# Recognizing a helix-and-loop surface on a putative bacterial transcriptional regulator

A surface that mixes charge with hydrocarbon poses a chemical dilemma. Its nonpolar groups favor burial, but its charged groups and exposed backbone need new partners when water is displaced. The site considered here, on a putative bacterial transcriptional regulator, set a loop bearing an aspartate beside largely aliphatic helical surfaces. The binder was a nanobody.

Target sequence: MNHPKGRWRAEMPKRRDTVEQDNDDKPVAAERLIFAKNFRKARIAAKLSQRDVRDKTGFAQSWVSEIETGKMAITIDNMAKLAHCVDVPLWQLLVPS

Starting nanobody: EVQLVESGGGLVQAGESLRLSCAASGSVSGIARAGWYRQPPGKQREGVAAINYYGDIDYAESVKGRFAISKANAKNTVYLQMNSLRPEDTAVYYCKVRVPFDAYWGQGTQVTVSS

Structure prediction before any mutation:
Amino acid sequence: MNHPKGRWRAEMPKRRDTVEQDNDDKPVAAERLIFAKNFRKARIAAKLSQRDVRDKTGFAQSWVSEIETGKMAITIDNMAKLAHCVDVPLWQLLVPS
Amino acid sequence: EVQLVESGGGLVQAGESLRLSCAASGSVSGIARAGWYRQPPGKQREGVAAINYYGDIDYAESVKGRFAISKANAKNTVYLQMNSLRPEDTAVYYCKVRVPFDAYWGQGTQVTVSS
Repeated sequence: MNHPKGRWRAEMPKRRDTVEQDNDDKPVAAERLIFAKNFRKARIAAKLSQRDVRDKTGFAQSWVSEIETGKMAITIDNMAKLAHCVDVPLWQLLVPS
Repeated sequence: EVQLVESGGGLVQAGESLRLSCAASGSVSGIARAGWYRQPPGKQREGVAAINYYGDIDYAESVKGRFAISKANAKNTVYLQMNSLRPEDTAVYYCKVRVPFDAYWGQGTQVTVSS
């Protein structure tokens, strides 16, 4: 029985062979995670709490927390508001590492 | 790293002017916010003036109208023009520079205003 039948399941699903393929359950762009980490670092360098960011921008503290952990999508306009809050142009928060 | 060189301090009489400079050198990728703090004799360090990347400026109430902060981005240098100086402006003045992810302090320059 030499047929290459063993590929049945692999063919049928492009499904889930690896965790990362997934874009379904956790579709997180690398740029979201880069921004999240860099904004947190810039906020700490500015000595601002997440509540200070709320007071300066109107964004809820819980939302800021979720942005900083990369759990929530964010629009480019809102990224720009956060960058302004920490005194840097947005592009600097999108450079890895 | 970033190094800060402060200059322009000294002894002056009340009513005179001084201009402080703070030049940042080294790995300066961009100044997010820069400004001046001062420590009067026997007192805590306090904020004086600051300017951010976008050109927004903040002053302490006690210096508004007399002091002016500015920057020369091409030279990574921040200036404090201090006019109508008073004896209570006597302090060590410190430059502080924040870059996106870190902050640095200058070593301080003495300003003394005699009556």

Nothing was measured: the structures were computed, and every statement about binding was inferred from them. Residues are numbered sequentially along each chain, without an antibody numbering scheme.

In the starting model, the target loop formed by Asp87, Val88 and Pro89 met the nanobody's Ala32 in CDR1, Asn52, Tyr53 and Tyr54 in CDR2, and Arg98 and Pro100 in CDR3. The nanobody's Arg98 and Phe101 also reached the helix carrying target residues Asn38 to Ala46. All replacements were made in the nanobody, and each variant was compared with the parent sequence, meaning the best design at that point.

## Phe101 to Met

Replacing Phe101 with Met was predicted to weaken binding greatly. The CDR3 ring had rested against target Asn38, Lys41, Ala42 and Leu93, and the variant yielded no reliable complex. Methionine is also hydrophobic, so the result suggested a need for a broad, rigid face that a flexible chain could not supply.

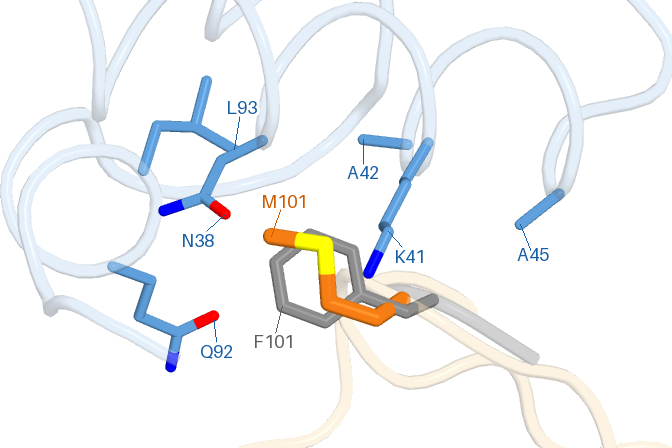
Phe101 to Met near target Asn38, Lys41, Ala42 and Leu93, with the old side chain gray, the new one orange and target residues blue. These views use one predicted model apiece and draw its polar contacts as dashes; only those that persist from model to model count as bonds in the text.

## Tyr53 to Arg, Asp56 to Arg and Phe101 to Gln

These replacements together were expected to reduce affinity sharply. Tyr53 had covered target Pro89, Asp56 had only grazed target His84, and Phe101 had lain on the helices. Both rings gave way to polar chains and the binding geometry became uncertain, although no single change could be blamed.

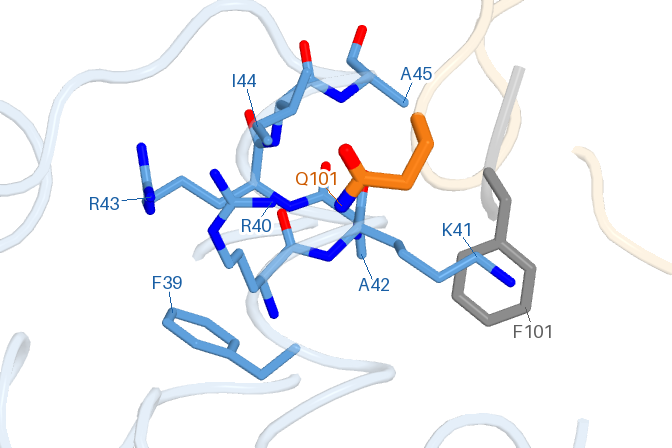
Phe101 to Gln, overlaid on the parent's pose, beside target Lys41, Ala42 and Ala45.

## Tyr53 to Ile

Ile in place of Tyr53 was predicted to weaken binding severely. The CDR2 tyrosine had lain against target Pro89, and no dependable pose remained without it. Aromatic faces pair well with proline rings, an arrangement that branched isoleucine probably could not reproduce.

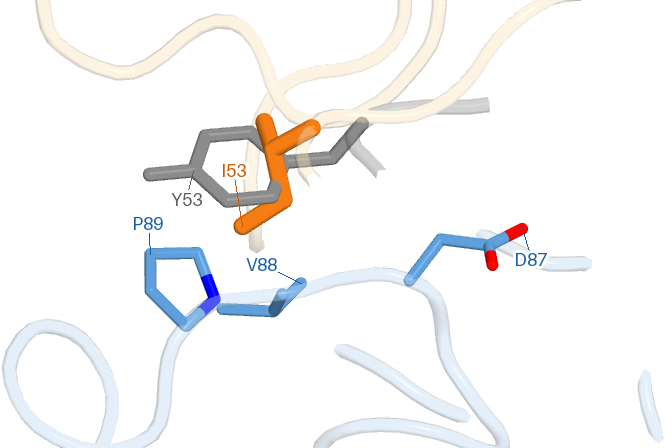
Tyr53 to Ile beside target Asp87, Val88 and Pro89.

## Tyr53 to Ile, Tyr54 to Asp and Arg98 to Glu

A large reduction in affinity was expected for this combination, which could not be placed with confidence. It removed the rings contacting target His84 and the loop, and put an acid where Arg98 had paired with target Asp87. Charge repulsion was plausible, but Ile53 alone had already been enough to unsettle the complex.

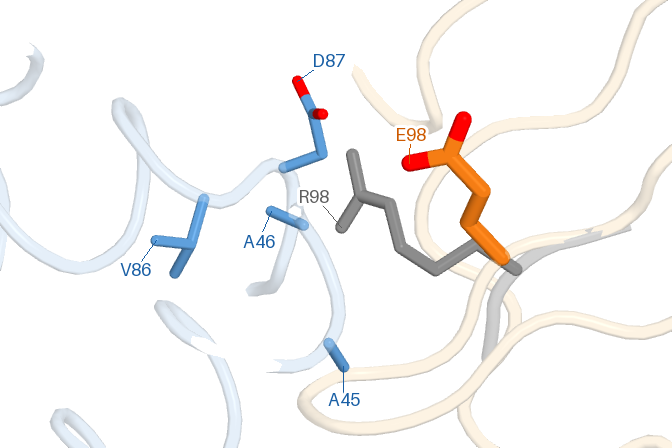
Arg98 to Glu, overlaid on the parent's pose, near target Ala45, Ala46, Val86 and Asp87.

## Ala32 to His

Changing Ala32 to His was predicted to weaken binding. Alanine had touched target Asp87, whereas histidine also reached Val88 and hydrogen-bonded to Gln92.

The pose shifted, however. Nanobody Arg33 gained a salt bridge to target Asp87, and Asn52 a hydrogen bond to the backbone of target His84. Meanwhile, Tyr54, Arg98 and Pro100 lost their packing against target Asp87, Ala45 and Val88, respectively. The added bulk apparently bought new interactions at the expense of the existing fit.

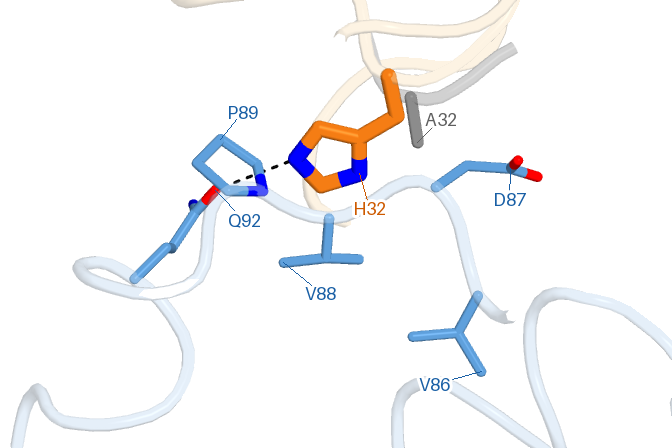
Ala32 to His near target Asp87, Val88 and Gln92.

## Arg98 to Ala

Shortening Arg98 to Ala was expected to reduce affinity drastically. This CDR3 arginine had packed against target Ala45 and Ala46, hydrogen-bonded to the Val86 backbone and formed a salt bridge with Asp87. A methyl group offered neither that reach nor those polar interactions, which probably explained why no convincing complex emerged.

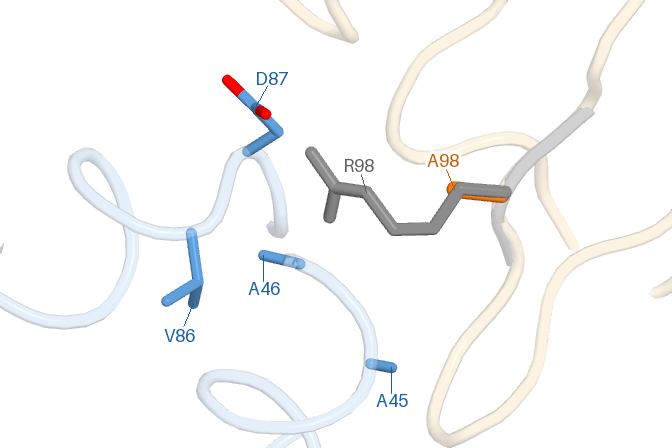
Arg98 to Ala, overlaid on the parent's pose, near target Ala45, Ala46, Val86 and Asp87.

## Gly55 to Asp

Replacing Gly55 with Asp was predicted to strengthen binding, and the variant became the parent sequence. Neither residue made a steady contact with the target, so contacts did not explain the gain. An effect on the conformation of CDR2 was one possibility.

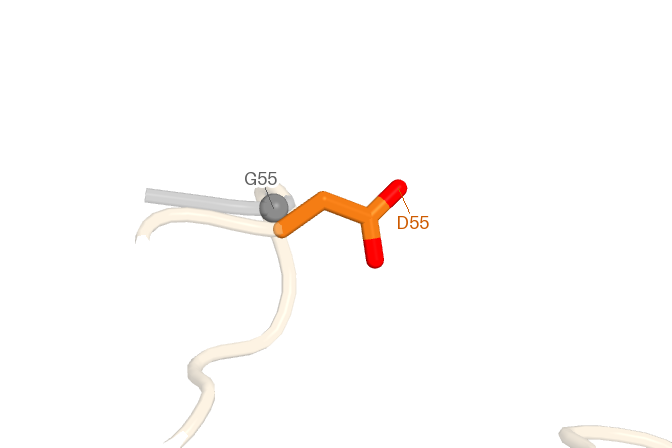
Gly55 to Asp, with no target residue close enough to be drawn.

## Asp56 to Glu

Lengthening Asp56 to Glu was expected to leave affinity about the same. The CDR2 aspartate had no stable partner, while glutamate reached a hydrogen bond with target His84. It also brought its charge near target Asp87, perhaps offsetting the benefit. The parent sequence was retained.

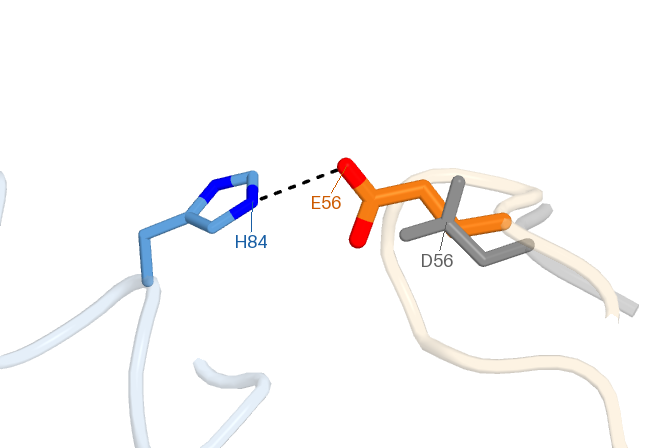
Asp56 to Glu beside target His84.

## Asn52 to Asp

Binding was predicted to weaken greatly when Asn52 became Asp, and the pose was no longer well defined. The CDR2 amide had packed against target Asp87 and hydrogen-bonded to it. Aspartate preserved the shape but exchanged a donor for a negative charge, probably setting two carboxylates against each other.

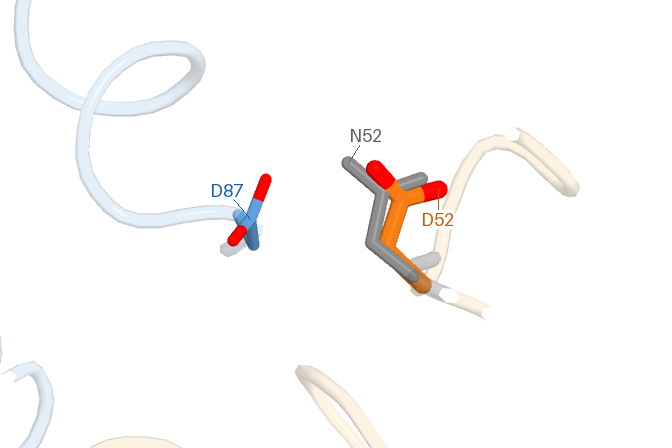
Asn52 to Asp beside target Asp87.

## Tyr54 to Asn

Asn at the position of Tyr54 was expected to reduce affinity steeply. The tyrosine had spanned target His84, Asp87 and Val88 and hydrogen-bonded to the Val88 backbone. No credible pose was found with the small amide, which could form hydrogen bonds but presumably could not cover that surface.

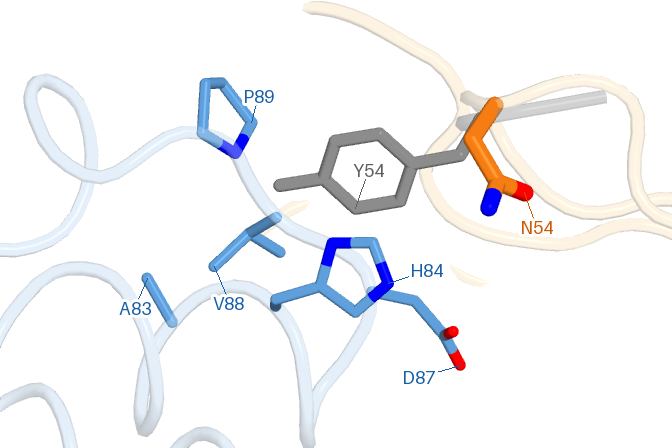
Tyr54 to Asn, overlaid on the parent's pose, near target His84, Asp87 and Val88.

## Phe101 to Met alongside Asp55

Made in the parent sequence carrying Asp55, the replacement of Phe101 with Met was again predicted to weaken binding greatly. Losing the ring against target Asn38, Lys41, Ala42 and Leu93 once more left the complex uncertain. The gain in CDR2 evidently did not compensate.

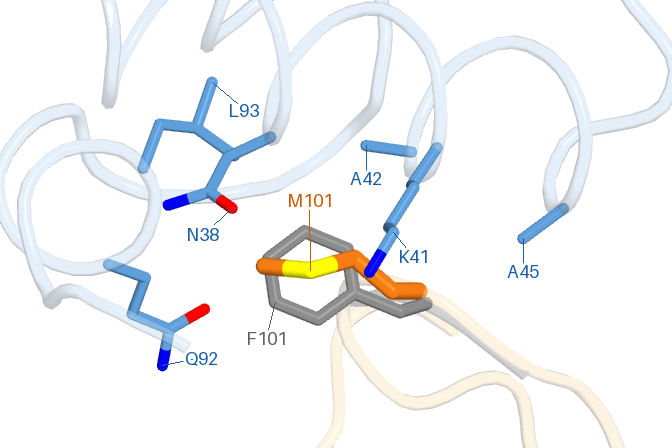
Phe101 to Met near target Asn38, Lys41, Ala42 and Leu93.

## Ala32 to Ser, Ile57 to Thr and Pro100 to Val

This set was expected to reduce affinity substantially and gave no trustworthy pose. Ala32 had touched target Asp87 and Pro100 had touched target Val88, while Ile57 had no lasting contact. The replacements added polarity to CDR1 and CDR2 and removed a backbone constraint from CDR3, but their effects could not be separated.

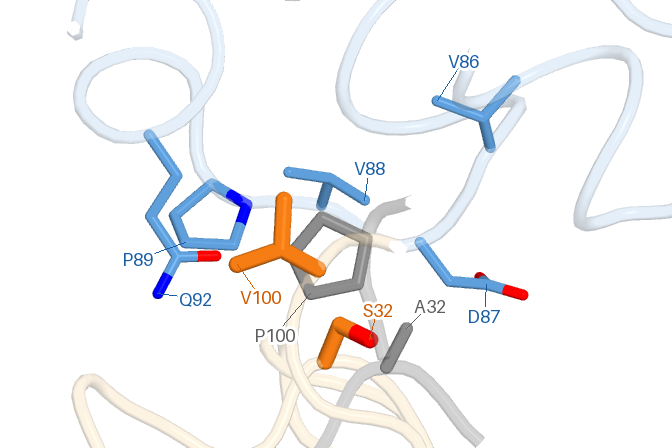
Pro100 to Val and Ala32 to Ser near target Asp87, Val88, Pro89 and Gln92.

## Tyr54 to Phe, Asp56 to Glu and Pro100 to Val

Together, these replacements were predicted to strengthen binding, and all were carried forward. Phe54 kept the packing against target His84, Asp87 and Val88 without tyrosine's backbone hydrogen bond, suggesting that the ring mattered more than the hydroxyl. Glu56 hydrogen-bonded to target His84, and Val100 met target Gln92 where proline had met Val88.

Elsewhere, nanobody Arg33 came to rest against target Asp87, Ser29 lost a backbone hydrogen bond to target Gln92, and Phe101 left target Leu93. Glu56 alone had been neutral, and neither of the other replacements was isolated, so the credit belonged to the combination.

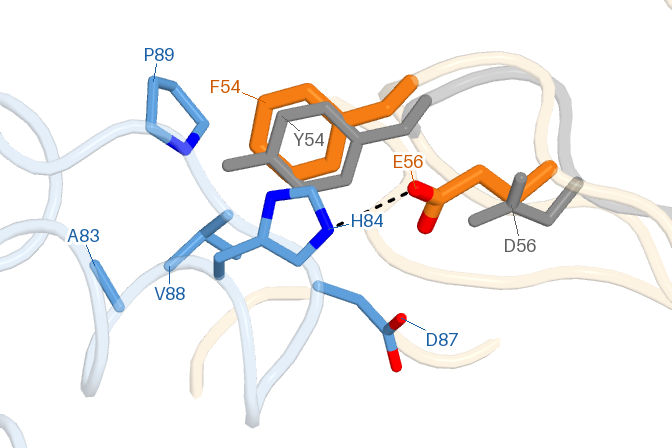
Tyr54 to Phe and Asp56 to Glu near target His84, Asp87 and Val88.

## Ala32 to Arg, Phe54 to His and Val100 to Ile

Affinity was expected to fall sharply with these replacements, and the nanobody could not be positioned reliably. Ala32, against target Asp87, and Val100, against target Gln92, both grew larger, while the ring spanning target His84, Asp87 and Val88 became smaller and more polar. Crowding or poorer packing could have been responsible.

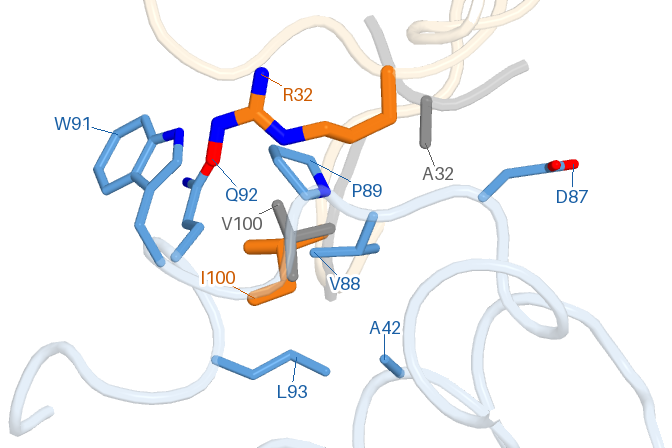
Ala32 to Arg and Val100 to Ile near target Asp87, Val88 and Gln92.

## Gly30 to Asp

Replacing Gly30 with Asp was predicted to strengthen binding, and this variant became the parent sequence. The CDR1 glycine had made no steady contact, and aspartate only brushed target Trp91 and Gln92. Nanobody Val100 meanwhile moved its packing from target Gln92 to Val88. That nonpolar pairing may have helped, but the new side chain's faint contacts explained little.

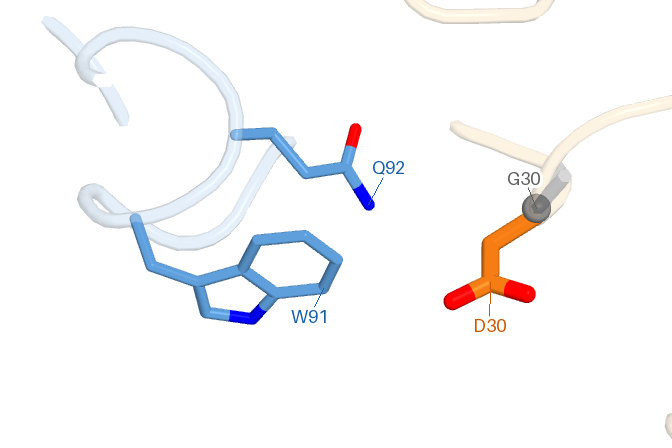
Gly30 to Asp near target Trp91 and Gln92.

## Asp102 to Gly

Gly in place of Asp102 was expected to reduce affinity. Both residues made only marginal contact with target Ala45, leaving the loss unexplained at the interface. Glycine may have loosened CDR3 next to Phe101.

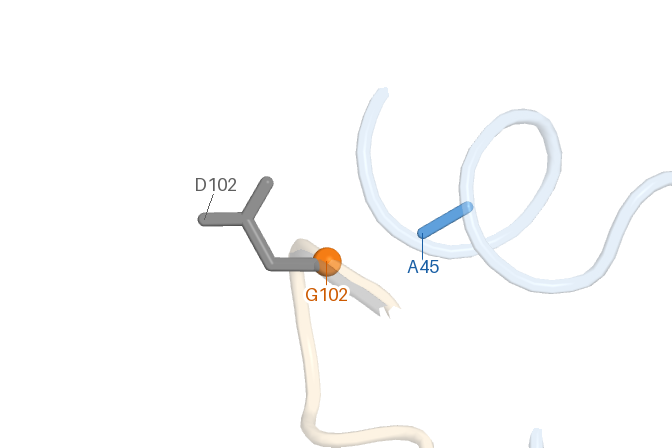
Asp102 to Gly near target Ala45.

## Ala32 to Arg

On its own, the change from Ala32 to Arg was predicted to weaken binding severely. Alanine had sat against target Asp87, yet a positive charge here produced no settled complex. As with histidine, the likely difficulty was too little room, whatever the attraction between the charges.

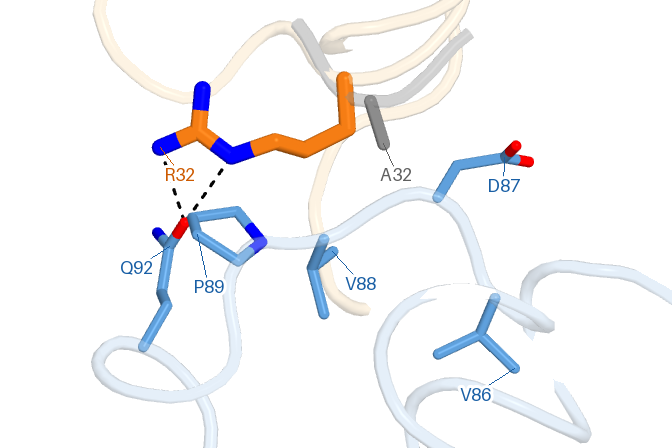
Ala32 to Arg near target Asp87, Val88 and Gln92.

## Tyr53 to Arg, Phe54 to Leu and Glu56 to Asp

This combination was expected to reduce affinity greatly, with no secure pose. It removed the ring on target Pro89 and the ring across His84, Asp87 and Val88, and shortened the acid that had reached His84. The result fitted a preference for aromatic CDR2 residues without isolating any one replacement.

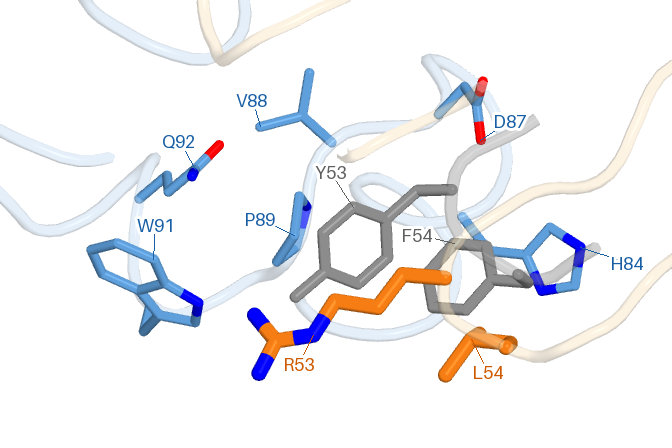
Phe54 to Leu and Tyr53 to Arg near target His84, Asp87, Val88 and Pro89.

## The resulting nanobody

The best design carried Gly30 to Asp, Tyr54 to Phe, Gly55 to Asp, Asp56 to Glu and Pro100 to Val. It was predicted to bind far more strongly than the starting nanobody, through a confidently modelled interface.

Final nanobody: EVQLVESGGGLVQAGESLRLSCAASGSVSDIARAGWYRQPPGKQREGVAAINYFDEIDYAESVKGRFAISKANAKNTVYLQMNSLRPEDTAVYYCKVRVVFDAYWGQGTQVTVSS

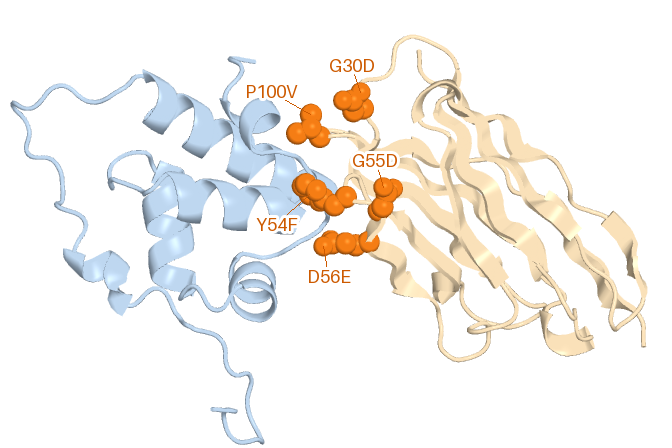
The final complex, with the target pale blue, the nanobody pale orange and side chains that differ from the start shown as orange spheres.

## What the predictions favored at this site

The predictions favored surrounding target Asp87 with donors and positive charge. In the final model, nanobody Asn52 supplied a hydrogen bond, while Arg33 and Arg98 formed salt bridges. Arg98 also engaged target Ala46 and the Val86 backbone. The adjoining nanobody position 32 was best left as a small alanine.

Aromatic side chains were favored around this polar center: Tyr53 on target Pro89, Phe54 across His84, Asp87 and Val88, and Phe101 on Asn38, Lys41 and Ala42. Nanobody Val100 against target Val88 and Glu56 beside target His84 suited the final interface, though neither showed a benefit alone. At the margins, aspartate was preferred to glycine at nanobody positions 30, 55 and 102, for reasons the contacts left unclear.

The changes to avoid were an acid at nanobody position 52, truncation of Arg98, bulk at position 32 and loss of the aromatic rings, even to other hydrophobic side chains.